# Side-chain replacements in a minibinder against a bacterial ferredoxin

The target was a bacterial ferredoxin.

Target sequence: MSFFITDKCIGCTLCRKLCPVGAVEGNLKERHRINEKRCVECGVCGRVCKQKAILDQDGKPVLEVPRSEWKKPVVIKEKCSACSMCVWNCTKNALKITEPAYQGDIRVFAELSDAKRCVGCGICASVCPLHAIHMEVGEF

Starting minibinder sequence: SLREMMFRYNLEALSIMKQVDERKERKIKRLYRDMMKEIGEQPTEEAARELRREFLAKAERVIN

Folding the sequences together gives this model.
Amino acid sequence: MSFFITDKCIGCTLCRKLCPVGAVEGNLKERHRINEKRCVECGVCGRVCKQKAILDQDGKPVLEVPRSEWKKPVVIKEKCSACSMCVWNCTKNALKITEPAYQGDIRVFAELSDAKRCVGCGICASVCPLHAIHMEVGEF
Amino acid sequence: SLREMMFRYNLEALSIMKQVDERKERKIKRLYRDMMKEIGEQPTEEAARELRREFLAKAERVIN
Repeated sequence: MSFFITDKCIGCTLCRKLCPVGAVEGNLKERHRINEKRCVECGVCGRVCKQKAILDQDGKPVLEVPRSEWKKPVVIKEKCSACSMCVWNCTKNALKITEPAYQGDIRVFAELSDAKRCVGCGICASVCPLHAIHMEVGEF
Repeated sequence: SLREMMFRYNLEALSIMKQVDERKERKIKRLYRDMMKEIGEQPTEEAARELRREFLAKAERVIN
């Protein structure tokens, strides 16, 4: 069971604009709906909803969270293989692979290159094959 | 180590993708994504070697 938009929705479109997977559908000033096939239950839509219109998969309201308190990815460099899975799956283009210090340097890893673009969805952590990414609150 | 192996497999996959047209590149990128997911389910050097062999075989079929 996916996240659900209740009749408290006023159609402001913010959740549609921020959804990392395009699961939120609707027109301005109309109640939006969530495409269950696309939804990955990341919670972004609920965390931005000022109307508290979003229910999680258990039917409980998702609380709004101020942007400064959204979790951001933190990469454990020692575990990261620089495989690019997180970068390729970030629809907000908030991650990059670092530049090597010299030709052939294998000490490269993923990093949050633009924290302002990150919506805190956690998809990068979920796709990491070595579990090198944790979602944490903090200064970025 | 597994980390170093996966880093080298990434470089190998990127090299293959540069040698083909955009349509084949997209197919090979999908195969690489599948390999990474499967390695994540069993993150061992032995599994990674086997999955790399499978990736290369599948990528060869895309190229030809």

All structures and effects on binding described here were computed, and none was measured.

## Round 1: M17H

Binder Met17, in helix 1, lay against target Trp88 and was replaced with histidine. The modelled interface deteriorated, and the starting sequence remained the working design. The variant could not be placed reliably on the target, so its contacts were unknown. A rigid, more polar imidazole may have suited this spot less well than a pliable, nonpolar chain.

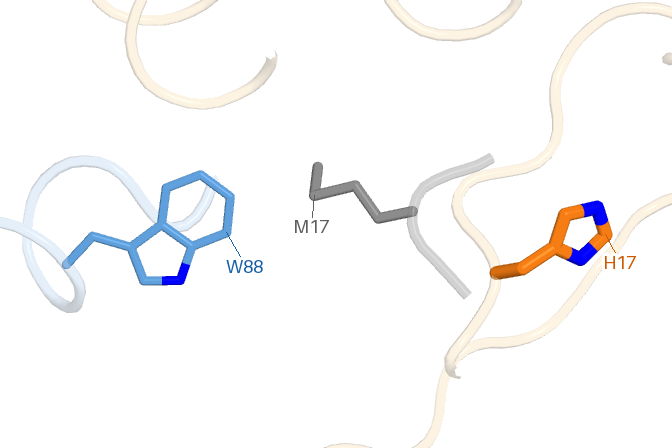
M17H laid onto the earlier design's pose, with the old side chain in gray, the new one in orange and target Trp88 in blue. Dashes in these pictures mark polar contacts in a single prediction; the text counts only contacts that most of the models share.

## Round 2: R3F

Phenylalanine took the place of Arg3 in helix 1. The arginine had hydrogen-bonded to the target backbone at Cys80, Ile106 and Val108 while resting against Cys80 and Ser81. This replacement made the modelled interface deteriorate, and it was dropped. No trustworthy binding pose emerged. One possibility is that a bulky aromatic ring fitted poorly among the polar backbone groups of these loops.

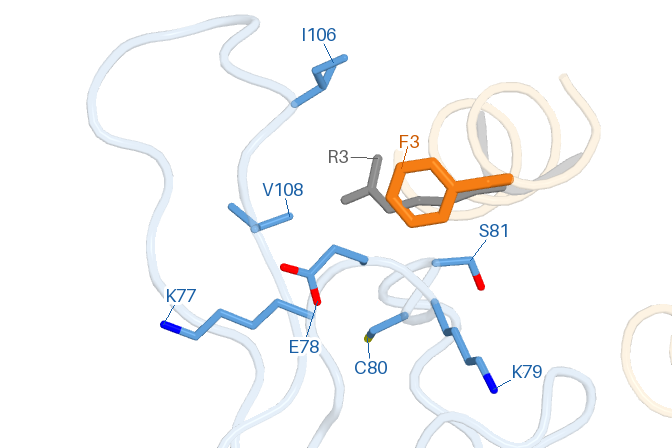
R3F with target Lys77 through Ser81, Ile106 and Val108.

## Round 3: M6D

Met6, which packed from helix 1 onto target Pro129 and Leu130, was changed to aspartate. The modelled interface deteriorated, so methionine stayed. The variant's position on the target was uncertain, but chemistry suggested a cause: a short, charged side chain covers proline and leucine poorly and is costly to strip of water.

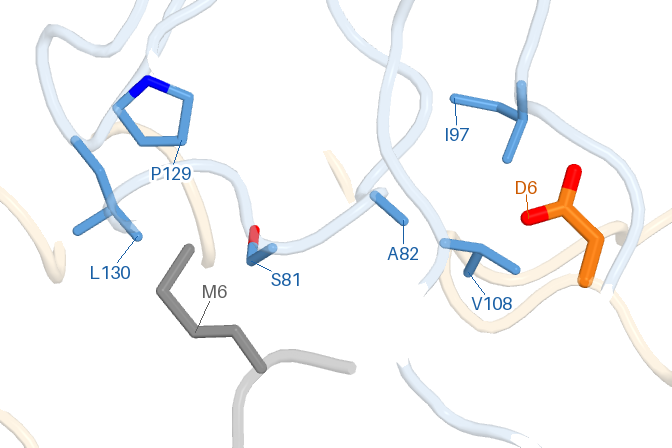
M6D laid onto the earlier design's pose, with target Ser81, Ala82, Ile97, Val108, Pro129 and Leu130.

## Round 4: F7Y

The ring of Phe7 in helix 1 sat against target Ile106 and Val108, and this round replaced it with tyrosine. The modelled interface improved greatly, and F7Y entered the working design. Tyr7 kept both contacts and also reached target Ala82. The ring probably preserved the hydrophobic packing, while the added hydroxyl extended the side chain enough to fit more fully between the two target loops.

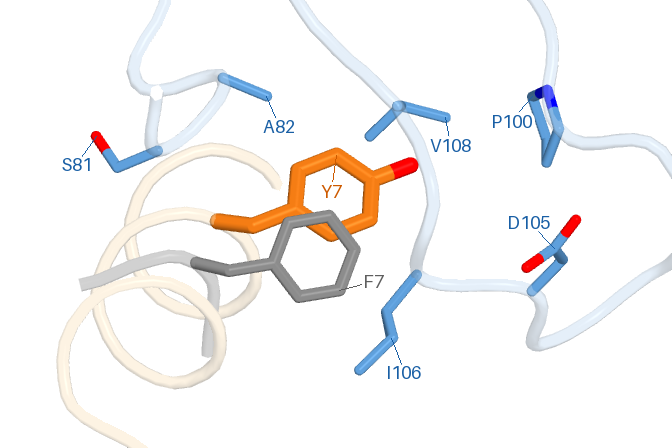
F7Y among target Ser81, Ala82, Pro100, Asp105, Ile106 and Val108.

## Round 5: M36V

In helix 2, valine was substituted for Met36, which had contacted target Cys83 and Met85. A large deterioration of the modelled interface followed, and the replacement was discarded. The prediction gave no dependable pose. Valine is shorter, branches close to the backbone and is less favorable in helices, so it may have failed to reach the surface that methionine covered.

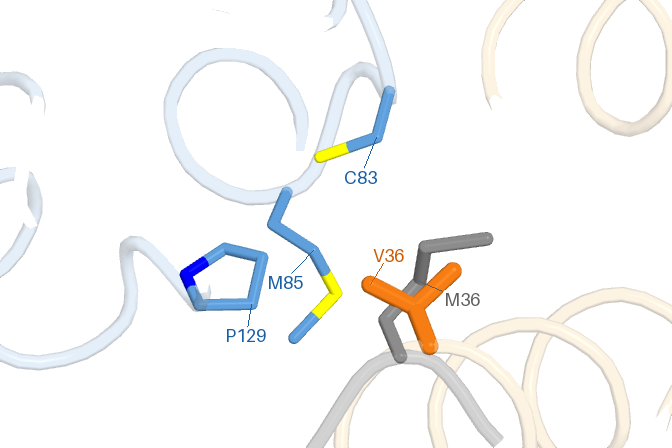
M36V beside target Cys83, Met85 and Pro129.

## Round 6: G40T

Gly40, one turn further along helix 2, only grazed target Pro129. With threonine in its place, the modelled interface deteriorated sharply, and glycine was retained. The new contacts could not be assigned with confidence. The helix perhaps passed too close to the target here to admit a branched side chain, in which case glycine's value lay in the room it left.

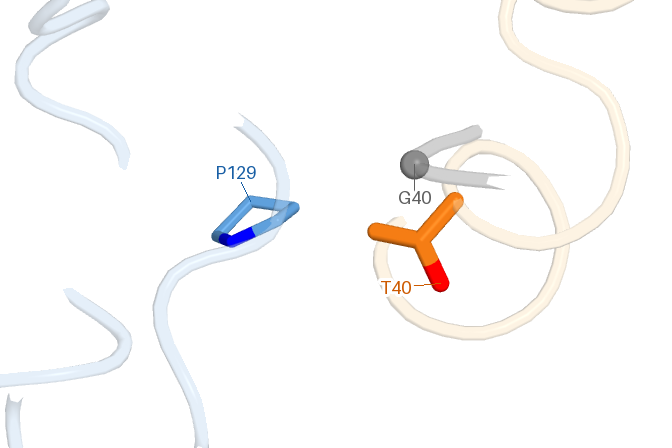
G40T next to target Pro129.

## Round 7: N10K

Lysine replaced Asn10 in helix 1. In the working design, the asparagine touched target Cys83 and formed hydrogen bonds with its backbone and with Ser84. The modelled interface improved, and N10K was carried forward with F7Y.

Lys10 still touched Cys83 and bonded to Ser84, but its backbone hydrogen bond went to target Ala82, against which it also packed. The longer chain may have laid more surface along the loop while placing its amino group near a carbonyl oxygen. The gain came even though binder Met17 lost contact with target Trp88.

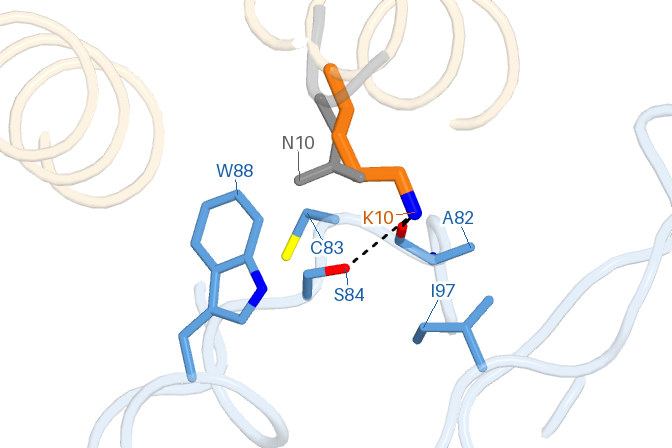
N10K with target Ala82, Cys83, Ser84, Trp88 and Ile97.

## Round 8: R8K

Arg8 in helix 1, which made only glancing contact with target Ile106, was exchanged for lysine. The modelled interface was essentially unchanged, and the working design kept arginine. Lys8 had no persistent contact with the target. Swapping one positive side chain for another at the rim presumably disturbed little.

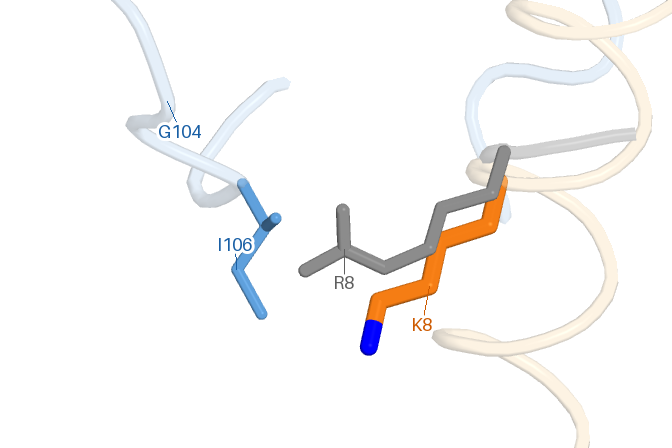
R8K near target Gly104 and Ile106.

## Round 9: R33N

Arg33 leaned from helix 2 onto target Met85 and was replaced with asparagine. The modelled interface held steady, and the replacement was not adopted. Asn33 also touched Met85, which suggested that arginine's charge and length had added little at this position.

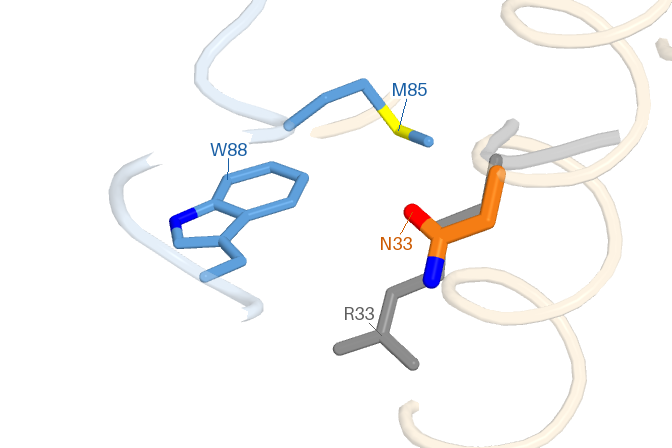
R33N facing target Met85 and Trp88.

## Round 10: Y32F

Tyr32 in helix 2 packed against target Cys83 and Trp88 and hydrogen-bonded to the Cys83 backbone. Changing it to phenylalanine left the modelled interface about where it had been, so tyrosine stayed. Phe32 lost the interactions with Cys83 but remained against Trp88. Packing on the tryptophan therefore seemed to matter more than the hydroxyl's hydrogen bond.

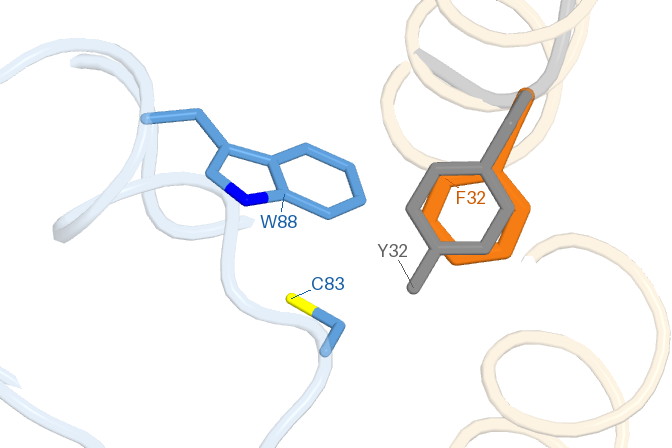
Y32F beside target Cys83 and Trp88.

## Round 11: I63L

Leucine was tried in place of Ile63, a helix 3 residue with no lasting target contact. The modelled interface showed no real change, and isoleucine was kept. Leu63 likewise stayed clear of the target, so this conservative replacement probably had little means of influencing it.

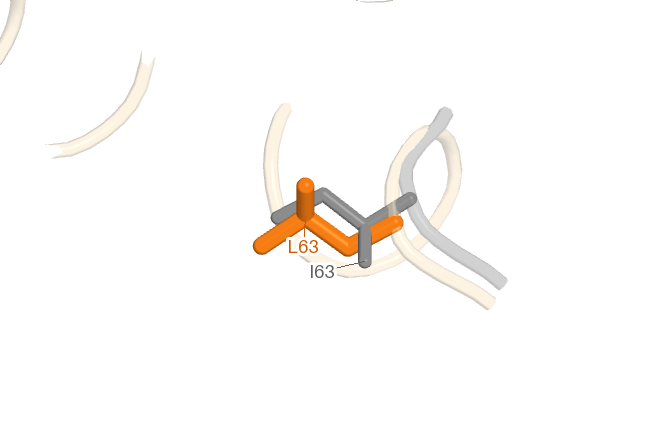
I63L, with no target residue close enough to be drawn.

## Round 12: Y32M

This round put methionine in place of Tyr32, which lay against target Cys83 and Trp88 and bonded to the Cys83 backbone. The modelled interface deteriorated severely, and the working design retained tyrosine.

Met32 touched only Trp88. Nearby, binder Leu14 lost its contact with that tryptophan, and binder Lys10 gained one. These shifts alone did not account for so large a drop, although a slender, flexible methionine may have supported Trp88 less firmly than a broader side chain.

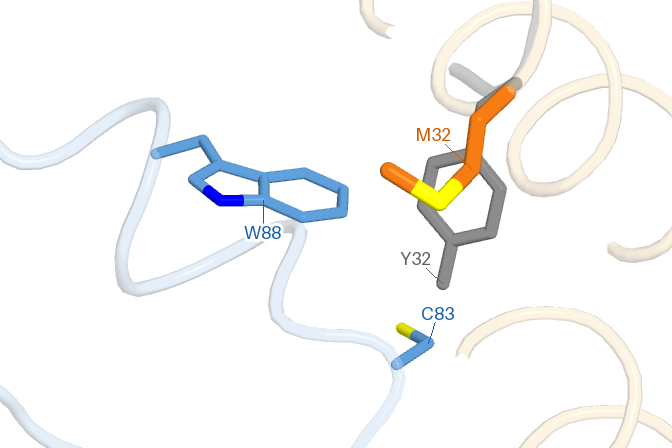
Y32M with target Cys83 and Trp88.

## Round 13: R33M

Arg33, still resting on target Met85, was changed to methionine. The result was an improved modelled interface, and R33M joined F7Y and N10K in the working design. Met33 packed against both Met85 and Trp88 of the target. A long, uncharged chain likely matched this hydrophobic face of the target helix better than either charged arginine or short, polar asparagine.

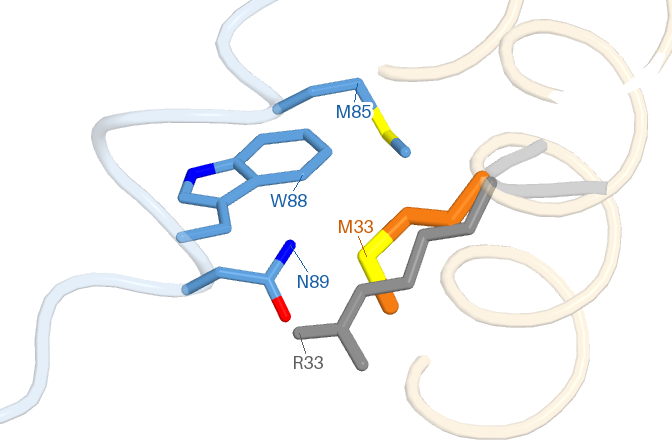
R33M facing target Met85, Trp88 and Asn89.

## Round 14: R3K

Lysine was substituted for Arg3. In the current working design, the arginine hydrogen-bonded to the backbone of target Glu78 and Cys80 and lay along Glu78, Lys79 and Ser81. The modelled interface neither improved nor deteriorated appreciably, and arginine remained. Lys3 kept the bond to Glu78 and the packing on Glu78 and Ser81, so the contacts with Lys79 and Cys80 appeared dispensable.

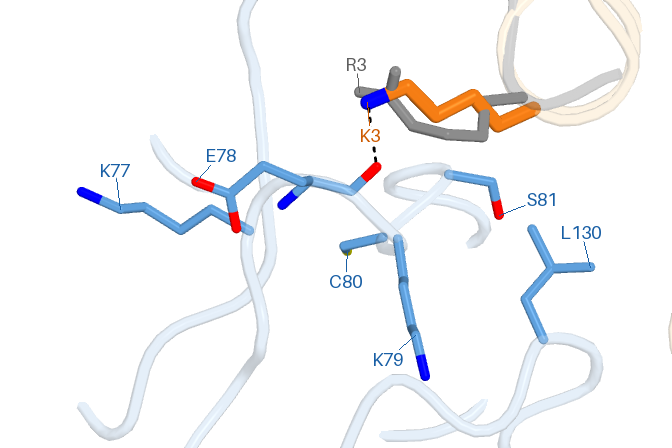
R3K with target Lys77 through Ser81 and Leu130.

## Round 15: E4Y

Glu4 in helix 1 touched target Ile106 and was replaced with tyrosine. This made little difference to the modelled interface and was not carried forward. Tyr4 met the same isoleucine and found no other partner, perhaps because much of the ring pointed toward solvent.

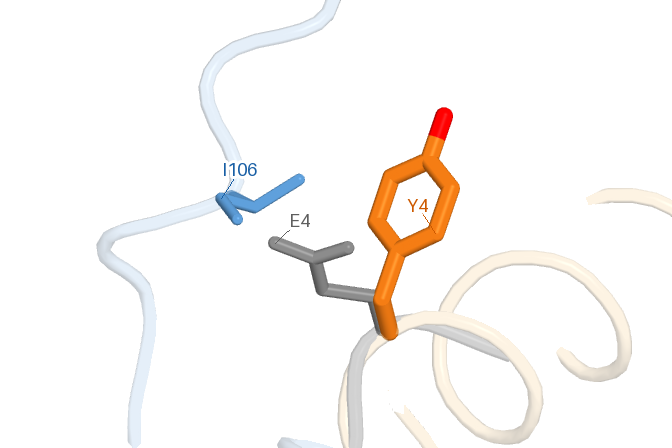
E4Y next to target Ile106.

## Round 16: E4W

Tryptophan was next tried in place of Glu4, whose only target partner was Ile106. The modelled interface stayed level, and glutamate was retained. Trp4 also contacted just Ile106. With an acid and two aromatics faring alike, the position seemed to be a tolerant edge of the site.

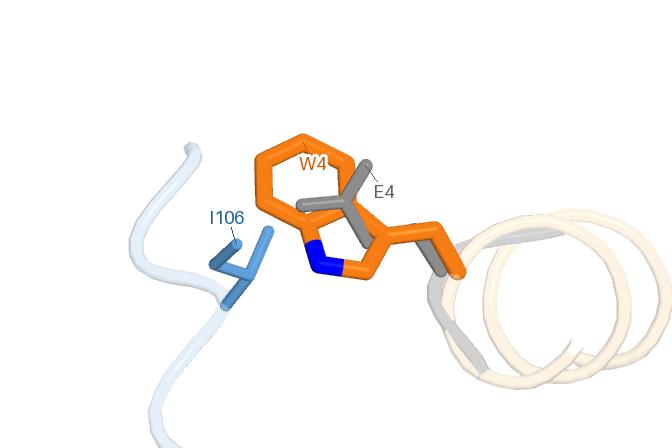
E4W next to target Ile106.

## Round 17: R3A

Arg3, with its hydrogen bonds to the target backbone at Glu78 and Cys80 and its packing on Glu78, Lys79 and Ser81, was changed to alanine. The modelled interface remained much the same, and the working design was left as it was.

Ala3 touched only Ser81. Arginine's hydrogen bonds apparently brought little net benefit, possibly because water could satisfy the same backbone groups. The deterioration with R3F may thus have reflected an ill-fitting ring, though that replacement was made in an earlier design.

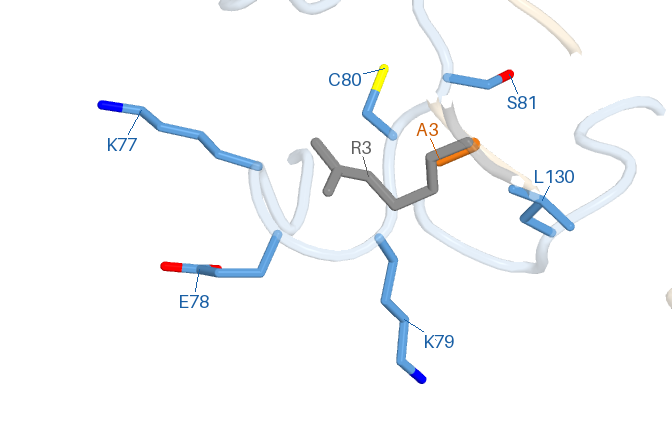
R3A with target Lys77 through Ser81 and Leu130.

## Round 18: K29F

Lys29 in helix 2 lay against target Trp88 and was exchanged for phenylalanine. The modelled interface deteriorated by a wide margin, so lysine stayed. Phe29 still touched Trp88, and the contacts did not explain the result. The position may have needed lysine's flexibility or charge, neither of which an aromatic ring supplies.

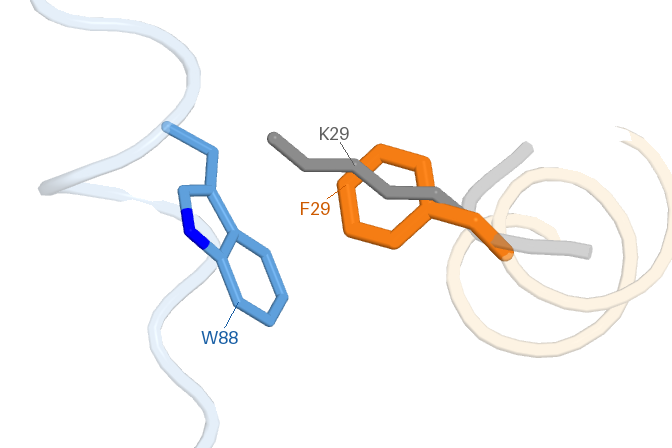
K29F beside target Trp88.

## Round 19: Y32L

Leucine replaced Tyr32, which in this working design packed on target Trp88 and hydrogen-bonded to the backbone of target Cys83. No appreciable change in the modelled interface followed, and tyrosine was kept.

Leu32 contacted only Trp88. Binder Lys10 traded its packing on target Ala82 for Trp88, while binder Leu14 lost touch with the tryptophan. Similar shifts around Trp88 had accompanied Y32M, so they were unlikely to explain that earlier drop. Branched leucine may have imitated the bulk of a ring better than methionine did, although R33M had also been added in the meantime.

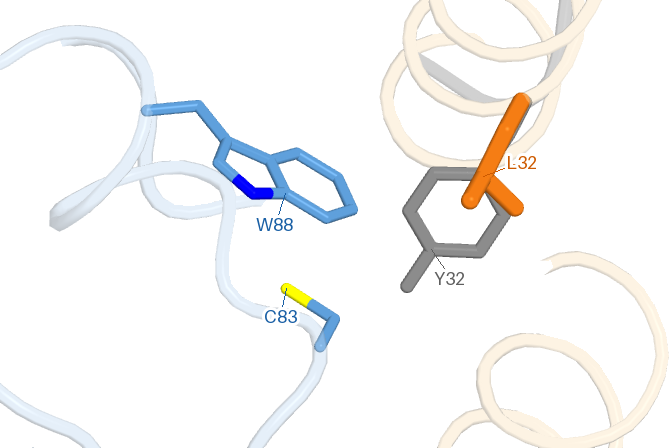
Y32L beside target Cys83 and Trp88.

## The final design and what the target favored

The best design was the one reached in round 13, carrying F7Y, N10K and R33M. Its modelled interface was greatly improved over the start and was predicted with confidence.

Final sequence: SLREMMYRYKLEALSIMKQVDERKERKIKRLYMDMMKEIGEQPTEEAARELRREFLAKAERVIN

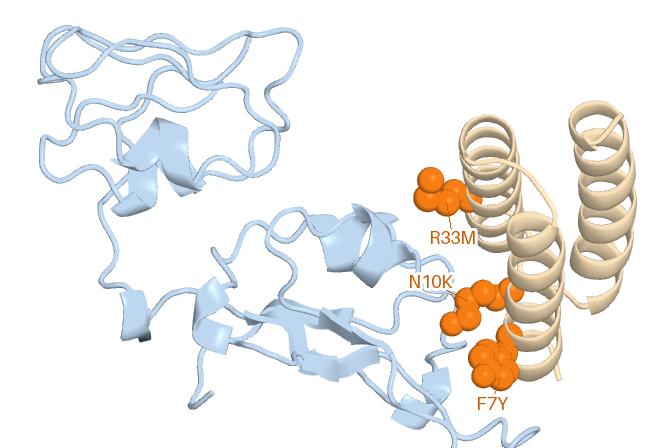
The whole final complex, with the target in pale blue, the binder in pale orange and the side chains that differ from the start as orange spheres.

On binder helix 1, the predictions favored side chains that fitted closely against the target's loops. Tyrosine at position 7 spanned Ala82, Ile106 and Val108 and gave the largest gain. Lysine at position 10 served as a long hydrogen-bond donor to Ala82 and Ser84, and methionine at position 6 offered nonpolar cover for Pro129 and Leu130.

On helix 2, they favored hydrophobic packing around target Cys83, Met85 and Trp88. That meant methionine at positions 33 and 36 and an aromatic ring or leucine at position 32, flanked by lysine at 29 and glycine at 40. Leu14 of helix 1 also rested on Trp88 but was never varied.

The predictions argued most strongly against valine at binder position 36, threonine at 40, methionine at 32 and phenylalanine at 29. They also disfavored aspartate at 6, histidine at 17 and phenylalanine at 3. Position 3 otherwise accepted lysine or alanine, and positions 4, 8 and 63 were indifferent to the replacements tried. Extra aromatic bulk at the rim brought no predicted benefit, whereas each gain came with a side chain that kept its target partners and also reached Ala82 or Trp88.